# Fitting a nanobody to a greasy strand surface with charged neighbors

How does a binder cover a patch of oily side chains while also accommodating the positive charges beside it? Nonpolar groups gain from being hidden from water, but lysine and arginine pay for burial unless they find a partner. That is the problem posed by this site, a set of strands and adjoining loops on a secretion system C-terminal sorting domain-containing protein from the Bacteroidota/Chlorobiota group.

Target sequence: MLPKEFALEQNYPNPFNPITTIKYDLPVDSRVSLVVFNILGQEVVMLANGEQKAGYRSVEWNASNVASGVYFYRLEACNFTSVKKLLLLR

The binder is a nanobody of 121 residues, starting as: QVQLVETGGGLVQPGGSLRLSCTASGFTSSWTVMNWVRQAPGKGLEWLSSIESLDGEPLYADSVKGRFTISRDNAKNTLYLQMNSLQPDDTAVYFCAKVDFDYGGNLAGYWGQGTQVTVSS

Folding the sequences together gives this model.
């Protein structure tokens, strides 16, 4: 069963330590970019980059190598763009 | 162009209090997260607290929870950090930081020059 529209979910758990899961929906095959940024707008990690099949998608972020704080994750898929924040409490 | 200026640092005795201010000027997007971070001598950056400009729920690092209070005055574009029960290991340069979003999902981060806080007898 395929999603009907693009979506980016809030990460779970949030706050997290040090692992969280980010889920997103692709209604069609898409070129996907999922990037985490710090409070300065600098890229911290690229969690997904490339072609993905339509479906309900999930990726983990293991943030063991970065400091506690607020981060942002941005999904780009086709013309869909969404940004959400997450809180790392180590 | 966004500029952030921190003030209120100084020398304080252990157990004392200080209130830091951060005044923002320039263009800003419709959605903004304001932050306090610090850097102790020879250490990396440590996130302390965050607050959204439109959502009033503040967040705190465990190391400062109960001792520090973040607040804002949106009319003055000013962010505050009330610091109580200061200890020597709170000695650091304190920075105000800001992240803005546009509708295209672009992020812009801004950083002040910092203000020195020294906790010493």
């Amino acid at each position: 069963m395929l999603p009907k529209e693009f979506a980016l979910e809030q990460n779970y758990p949030n706050p997290f330590n040090p692992i969280t899961t980010i889920k997103y929906d692709l209604p069609v095959d898409s070129r996907v970019s999922l990037v985490v940024f710090n409070i300065l707008g600098q890229e911290v990690v690229m969690l997904a980059n490339g072609e993905q099949k339509a479906g309900y998608r999930s990726v983990e972020w293991n943030a063991s190598n970065v400091a506690s704080g607020v981060y942002f994750y941005r999904l780009e898929a086709c013309n869909f763009t969404s940004v959400k924040k997450l809180l790392l409490l180590r | 162009q966004v500029q952030l200026v921190e003030t209120g640092g100084g020398l304080v005795q252990p157990g004392g209090s200080l209130r830091l201010s951060c005044t923002a000027s320039g263009f800003t997007s419709s959605w903004t997260v304001m932050n306090w971070v610090r850097q102790a001598p020879g250490k990396g950056l440590e996130w302390l607290s965050s607050i959204e400009s439109l959502d009033g729920e503040p967040l705190y690092a465990d190391s400062v929870k109960g001792r520090f209070t973040i607040s804002r005055d949106n009319a003055k574009n000013t962010l505050y950090l009330q610091m109580n029960s200061l200890q020597p290991d709170d000695t650091a340069v304190y920075f105000c930081a800001k992240v803005d979003f546009d509708y295209g999902g672009n992020l812009a981060g801004y950083w002040g020059q910092g203000t020195q806080v020294t906790v010493s007898s």

Every structure and every verdict on binding here comes from computation, with nothing measured. Numbering runs sequentially along each chain and follows no antibody scheme. Residues belong to the binder unless marked as the target's.

At the start, V33, V99, F101 and L107 gather around target F72. Framework W47 lies against target S68, G69, V70 and L87, and L59 also meets that leucine. N35 and W111 rest on target I39 and L40, respectively, while E52 forms a salt bridge with target K85.

## Light contacts around the site

S50 in CDR2 grazes target V70, and K98 in CDR3 grazes target I39. True or false: with S50→F/K98→V, the nanobody no longer binds as well as the starting design? True, it is predicted to bind less well, so the start stays. No reliable pose emerges, and the loss cannot be assigned to either replacement alone.

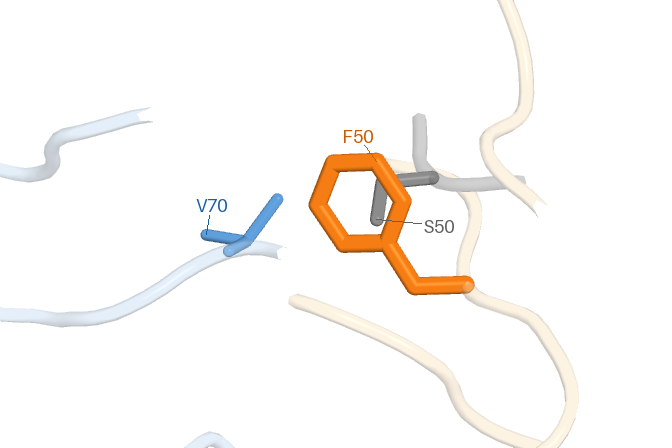
S50→F is shown beside target V70, with the old side chain gray, the new one orange and the target in blue. Only one of the repeated predictions is pictured each time, with dashes for its possible hydrogen bonds; the description keeps to bonds found in a majority of the models.

A108 in CDR3 has no steady contact with the target. Is A108→Y better, worse or the same for binding? Better, by prediction, and it is carried forward. The tyrosine finds no steady partner on the target either, so the contacts do not explain the gain.

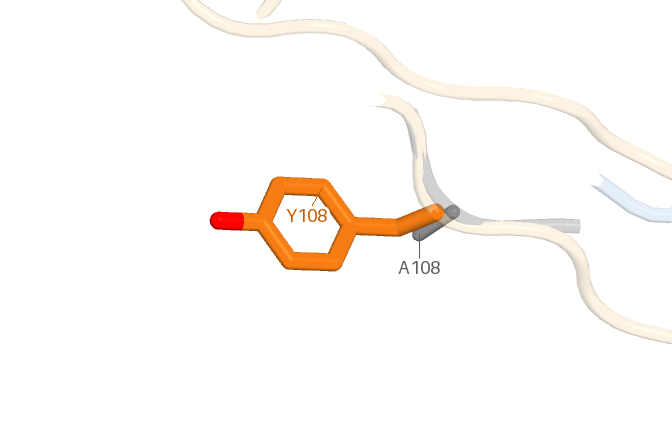
A108→Y is shown with no target residue near enough to draw.

G105 in CDR3 brushes target R74, T81 and V83. Does G105→Q damage the interface? Yes, predicted binding suffers, and glycine stays. The candidate cannot be placed with confidence; perhaps the loop needs glycine's flexibility or small size here.

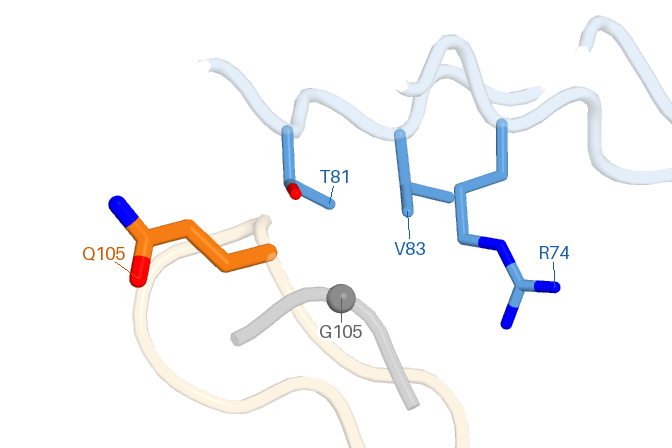
G105→Q is shown with target R74, T81 and V83.

G109, also in CDR3, just reaches target L40 and G41. In deciding what to keep, should we expect G109→S to bind worse than the best design so far? Yes, the prediction is far worse. There is no dependable pose to inspect, but even a small side chain may obstruct a close approach to this target loop.

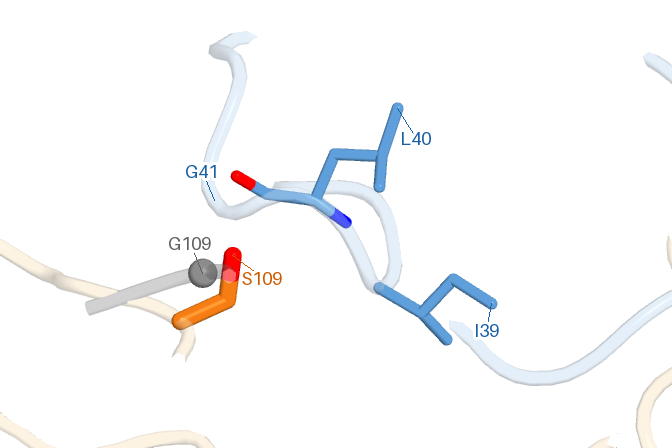
G109→S is shown with target I39, L40 and G41.

## The hydrophobic face and CDR3

Framework W47 now lies against target G69, V70 and L87. Hypothetically, would W47→L make binding worse or better? Far worse, the calculation says, and it leaves the pose uncertain. Leucine is still oily, but probably cannot cover the surface that a broad indole ring does.

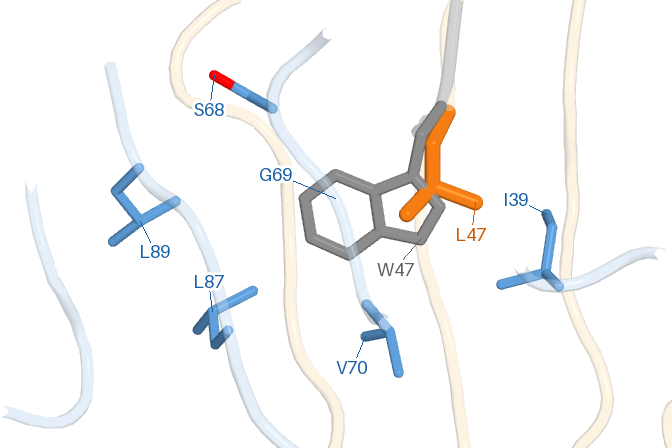
W47→L, laid onto the earlier design's pose, is shown with target residues including G69, V70 and L87.

V99 in CDR3 nestles against target I39 and F72. True or false: V99→M binds less well than the best design so far? True, and the predicted loss is large. No convincing complex results, which suggests that the longer methionine does not fit where compact valine does.

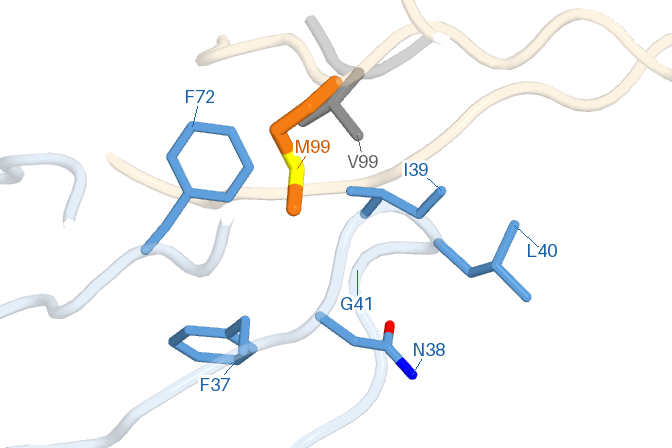
V99→M is shown with target F72 and the stretch from F37 to G41.

L107 in CDR3 presses on target F37 and F72. Is L107→Y better, worse or the same? Far worse in predicted binding, with no trustworthy pose. Aromatic neighbors need not welcome another ring: tyrosine may be too bulky, or its hydroxyl too polar, for this spot.

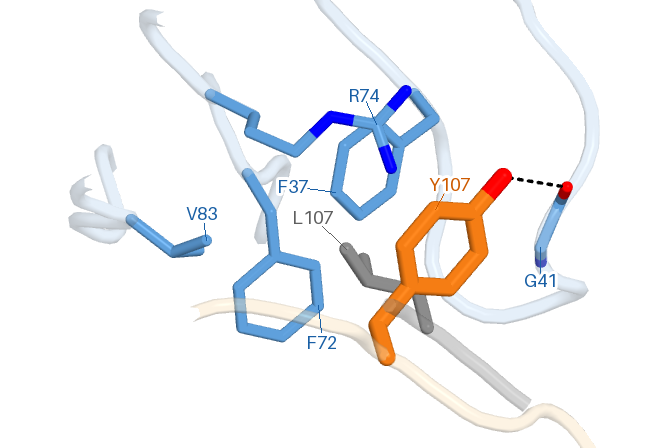
L107→Y is shown with target F37, G41, F72, R74 and V83.

Next door, N106 makes only glancing contact with target R74. Would N106→P harm the interface? Yes, binding is expected to suffer. The placement is unresolved, but proline restricts the backbone and removes its amide hydrogen, either of which could distort CDR3.

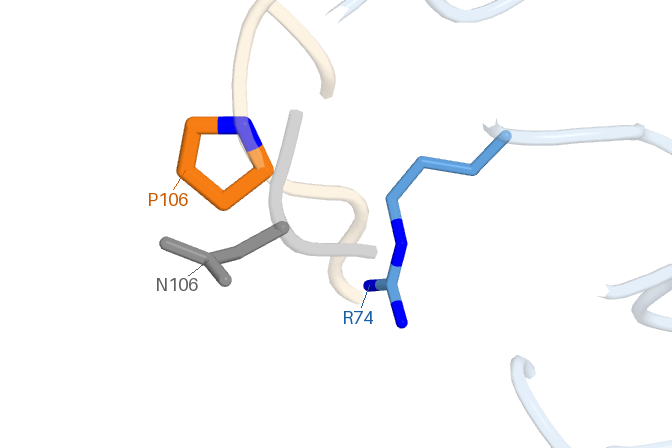
N106→P is shown with target R74.

Return to V99, seated against target I39 and F72. Should V99→W bind worse than the design we are keeping? Yes, it is computed to be far worse, with no settled pose, and crowding by the large ring is a likely cause. The best design so far still carries only A108→Y.

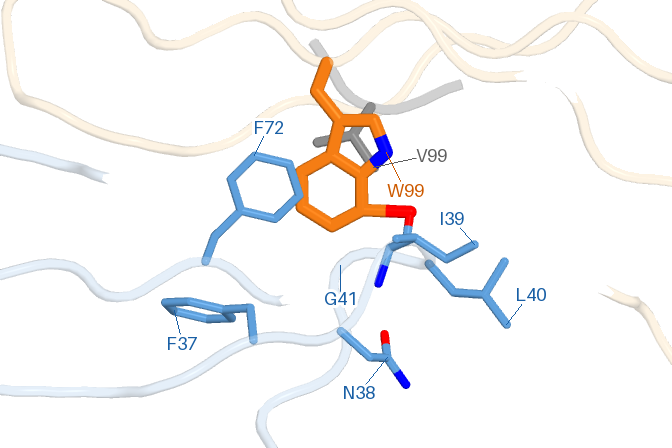
V99→W is shown with target F72 and the stretch from F37 to G41.

## CDR2, CDR3 and the strand bearing target K85

P58 in CDR2 makes no lasting contact with the target. Would P58→K make binding worse or better? Far better, by prediction, and this candidate becomes the best design so far. K58 has no steady target contact either, but neighboring E57 gains a salt bridge with target K85. Replacing proline may let the backbone turn that glutamate toward its partner.

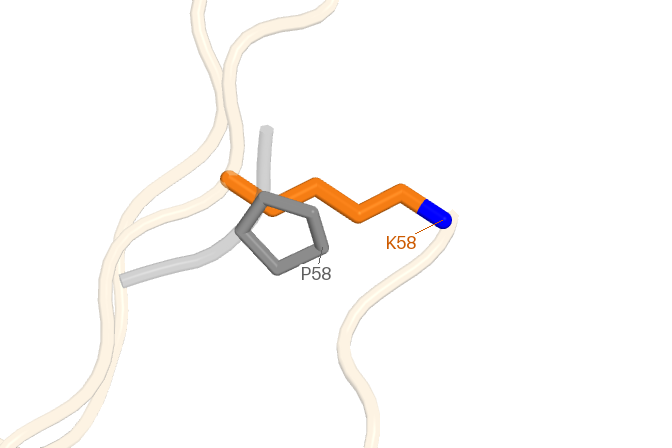
P58→K is shown with no target residue close enough to appear.

E52 pairs with target K85, while F101 in CDR3 rests on target F72 and V83. True or false: E52→Q/F101→Y weakens binding? True, predicted binding falls sharply, and no pose is secure. Glutamine removes a charge and tyrosine brings a hydroxyl toward a greasy surface; either or both could be responsible.

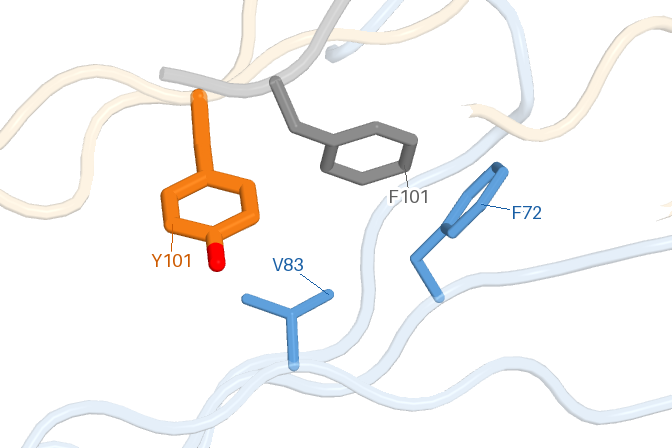
F101→Y is shown with target F72 and V83.

G109 now only skims target L40. Is G109→Y better, worse or the same? Far worse in the calculation, again without a reliable placement. Since small serine and large tyrosine both fare badly, the position probably needs glycine's lack of a side chain or its backbone freedom.

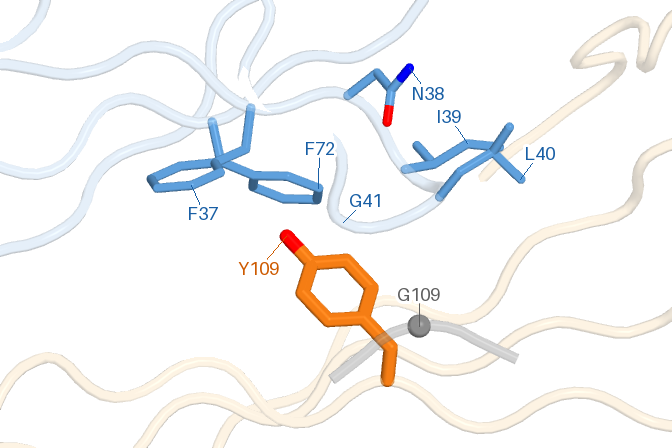
G109→Y is shown with target residues including I39, L40, G41 and F72.

G104 in CDR3 lightly touches target T81, and L107 now sits against target F37, G41 and F72. Does G104→H/L107→Q damage the interface? Yes, predicted binding suffers greatly, and neither replacement is kept. H104 still only grazes target T81. Q107 stays against target F37 and G41 and forms hydrogen bonds to the target's G41 backbone and R74, but loses target F72. The new bonds may fail to repay the lost hydrophobic packing, though the histidine could share the blame.

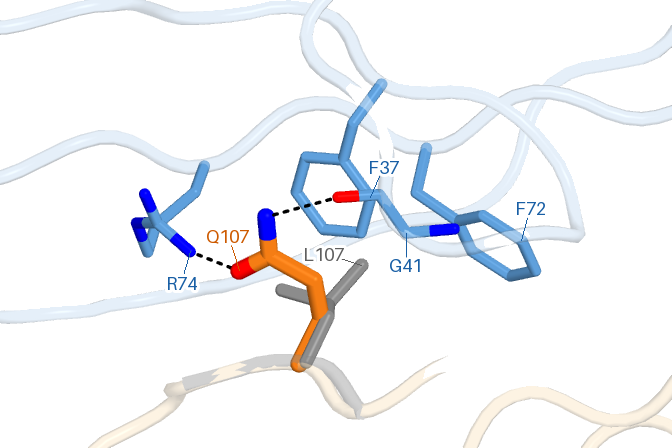
L107→Q is shown with target F37, G41, F72 and R74.

L54 in CDR2 has no consistent target contact. Should we expect L54→S to bind worse than the best design so far? Yes, it is modelled as far worse. Serine makes no steady contact either, yet over in CDR3, G105 loses its backbone hydrogen bond to target R74 and L107 loses its packing against target G41. The effect appears indirect, perhaps a shift in how the nanobody sits.

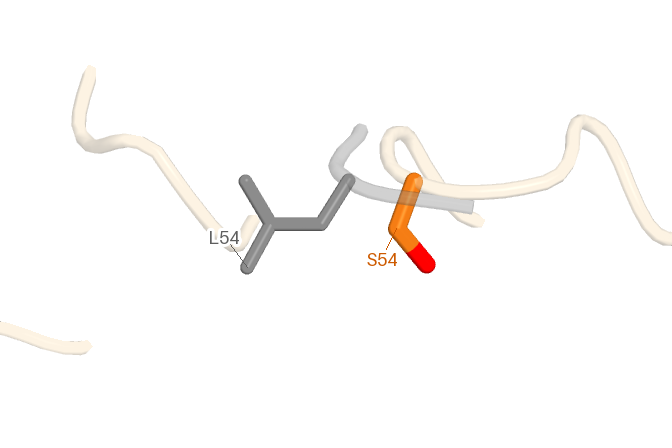
L54→S is shown with no target residue within drawing range.

E52 still holds its salt bridge with target K85. Suppose we make E52→D: is binding worse or better? Better, the prediction says, and aspartate is carried forward. The salt bridge remains. A shorter acid may hold the lysine with less loss of flexibility, although the contacts alone do not explain the gain.

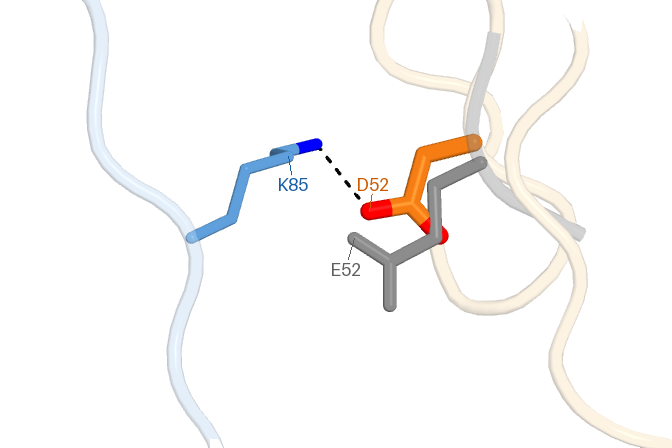
E52→D is shown with target K85.

## Around target V70, F72 and R74

In this design V99 leans on target F72. True or false: with V99→Y, the nanobody no longer binds as well? True, it is predicted to bind far less well, and its pose is doubtful. Methionine, tryptophan and tyrosine all point toward a space with little room beyond valine.

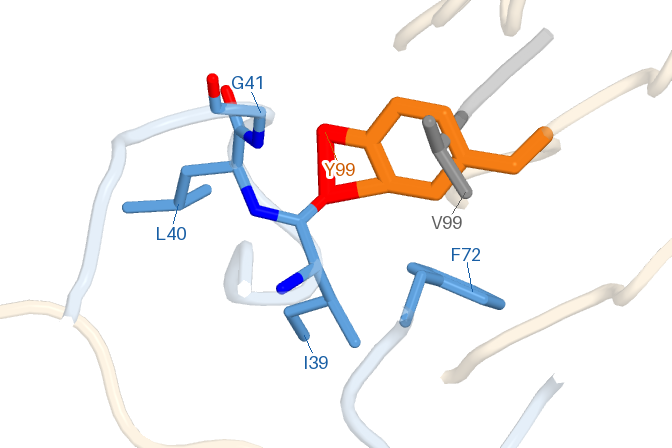
V99→Y is shown with target I39, L40, G41 and F72.

L54 still lacks a steady target partner, and F101 covers target F72 and V83. Is L54→R/F101→I better, worse or the same? Better in predicted binding, and both replacements are kept. R54 makes no steady target contact, while I101 retains both of phenylalanine's partners. Elsewhere, W31 in CDR1 gains packing against target F72 and K84, and V99 regains target I39. The smaller isoleucine may let its neighbors settle closer, but neither replacement is tested alone, so neither can take the credit.

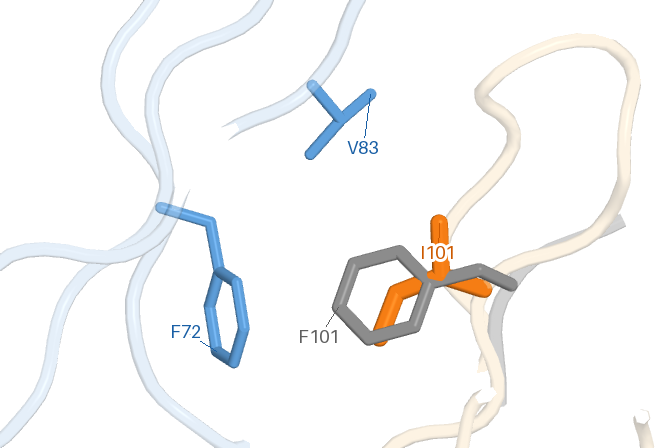
F101→I is shown with target F72 and V83.

S50 barely reaches target V70. In choosing between the two designs, should we expect the one with S50→R to bind worse? Yes, far worse by computation, with no credible pose. A long, charged side chain probably fits poorly beside that valine. The earlier loss with phenylalanine here is also consistent with limited room, though it came with a second replacement.

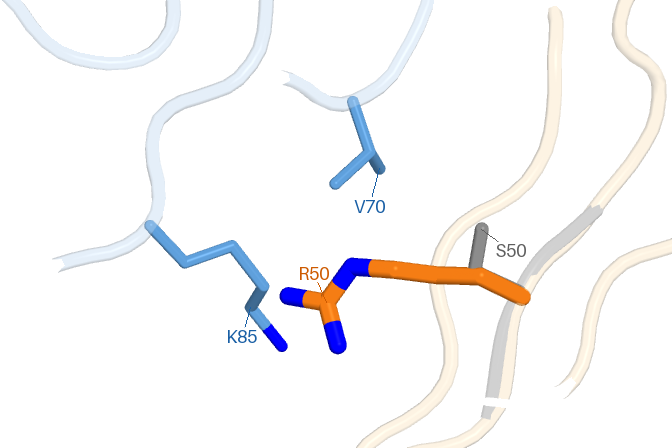
S50→R, laid onto the earlier design's pose, is shown with target V70 and K85.

N106 remains in slight contact with target R74. Does N106→E damage the interface? No, predicted binding holds about level, and the best design so far keeps its asparagine. E106 does form a salt bridge with target R74, but the attraction may be offset by the cost of drawing both charges away from water.

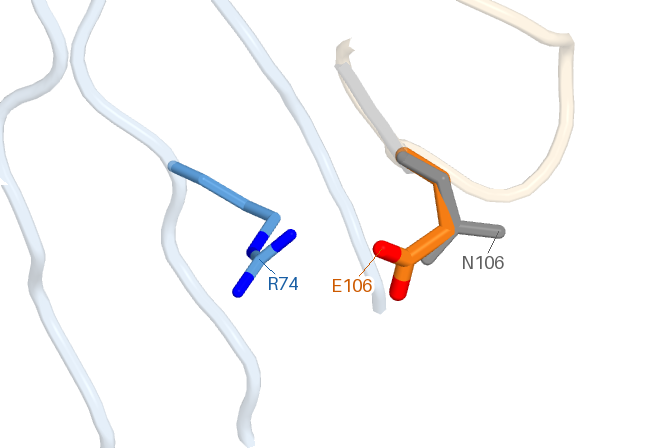
N106→E is shown with target R74.

## The whole interface

The best design overall carries E52→D/L54→R/P58→K/F101→I/A108→Y. It is predicted to bind far better than the start, and its interface is modelled with confidence.

Its sequence is: QVQLVETGGGLVQPGGSLRLSCTASGFTSSWTVMNWVRQAPGKGLEWLSSIDSRDGEKLYADSVKGRFTISRDNAKNTLYLQMNSLQPDDTAVYFCAKVDIDYGGNLYGYWGQGTQVTVSS

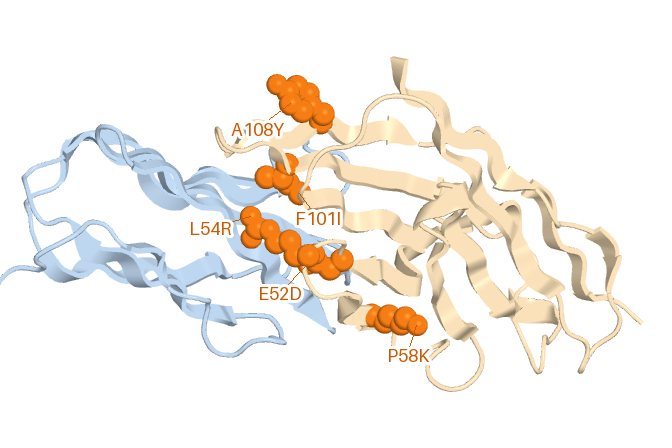
The whole final complex is shown with the target pale blue, the binder pale orange and the side chains that differ from the start as orange spheres.

So what does this target want? The predictions favor closely fitted nonpolar side chains around target F72, supplied by W31, V33, V99, I101 and L107. They favor a broad ring at W47, lying over target G69, V70 and L87, with L59, N35 and W111 extending the packing. For target K85 they favor acidic partners, D52 and E57. They also favor glycine at 105 and 109, whose backbones form hydrogen bonds to target R74 and the backbone of target L40, respectively.

Positions without steady target contacts matter too: the predictions prefer K58 and Y108, and accept R54 alongside I101. They argue against enlarging V99, shrinking W47 to leucine, or putting tyrosine at 107, arginine at 50, serine at 54 or proline at 106. An added hydrogen bond or salt bridge does not guarantee better predicted binding, and the favored designs keep the hydrophobic center snugly packed.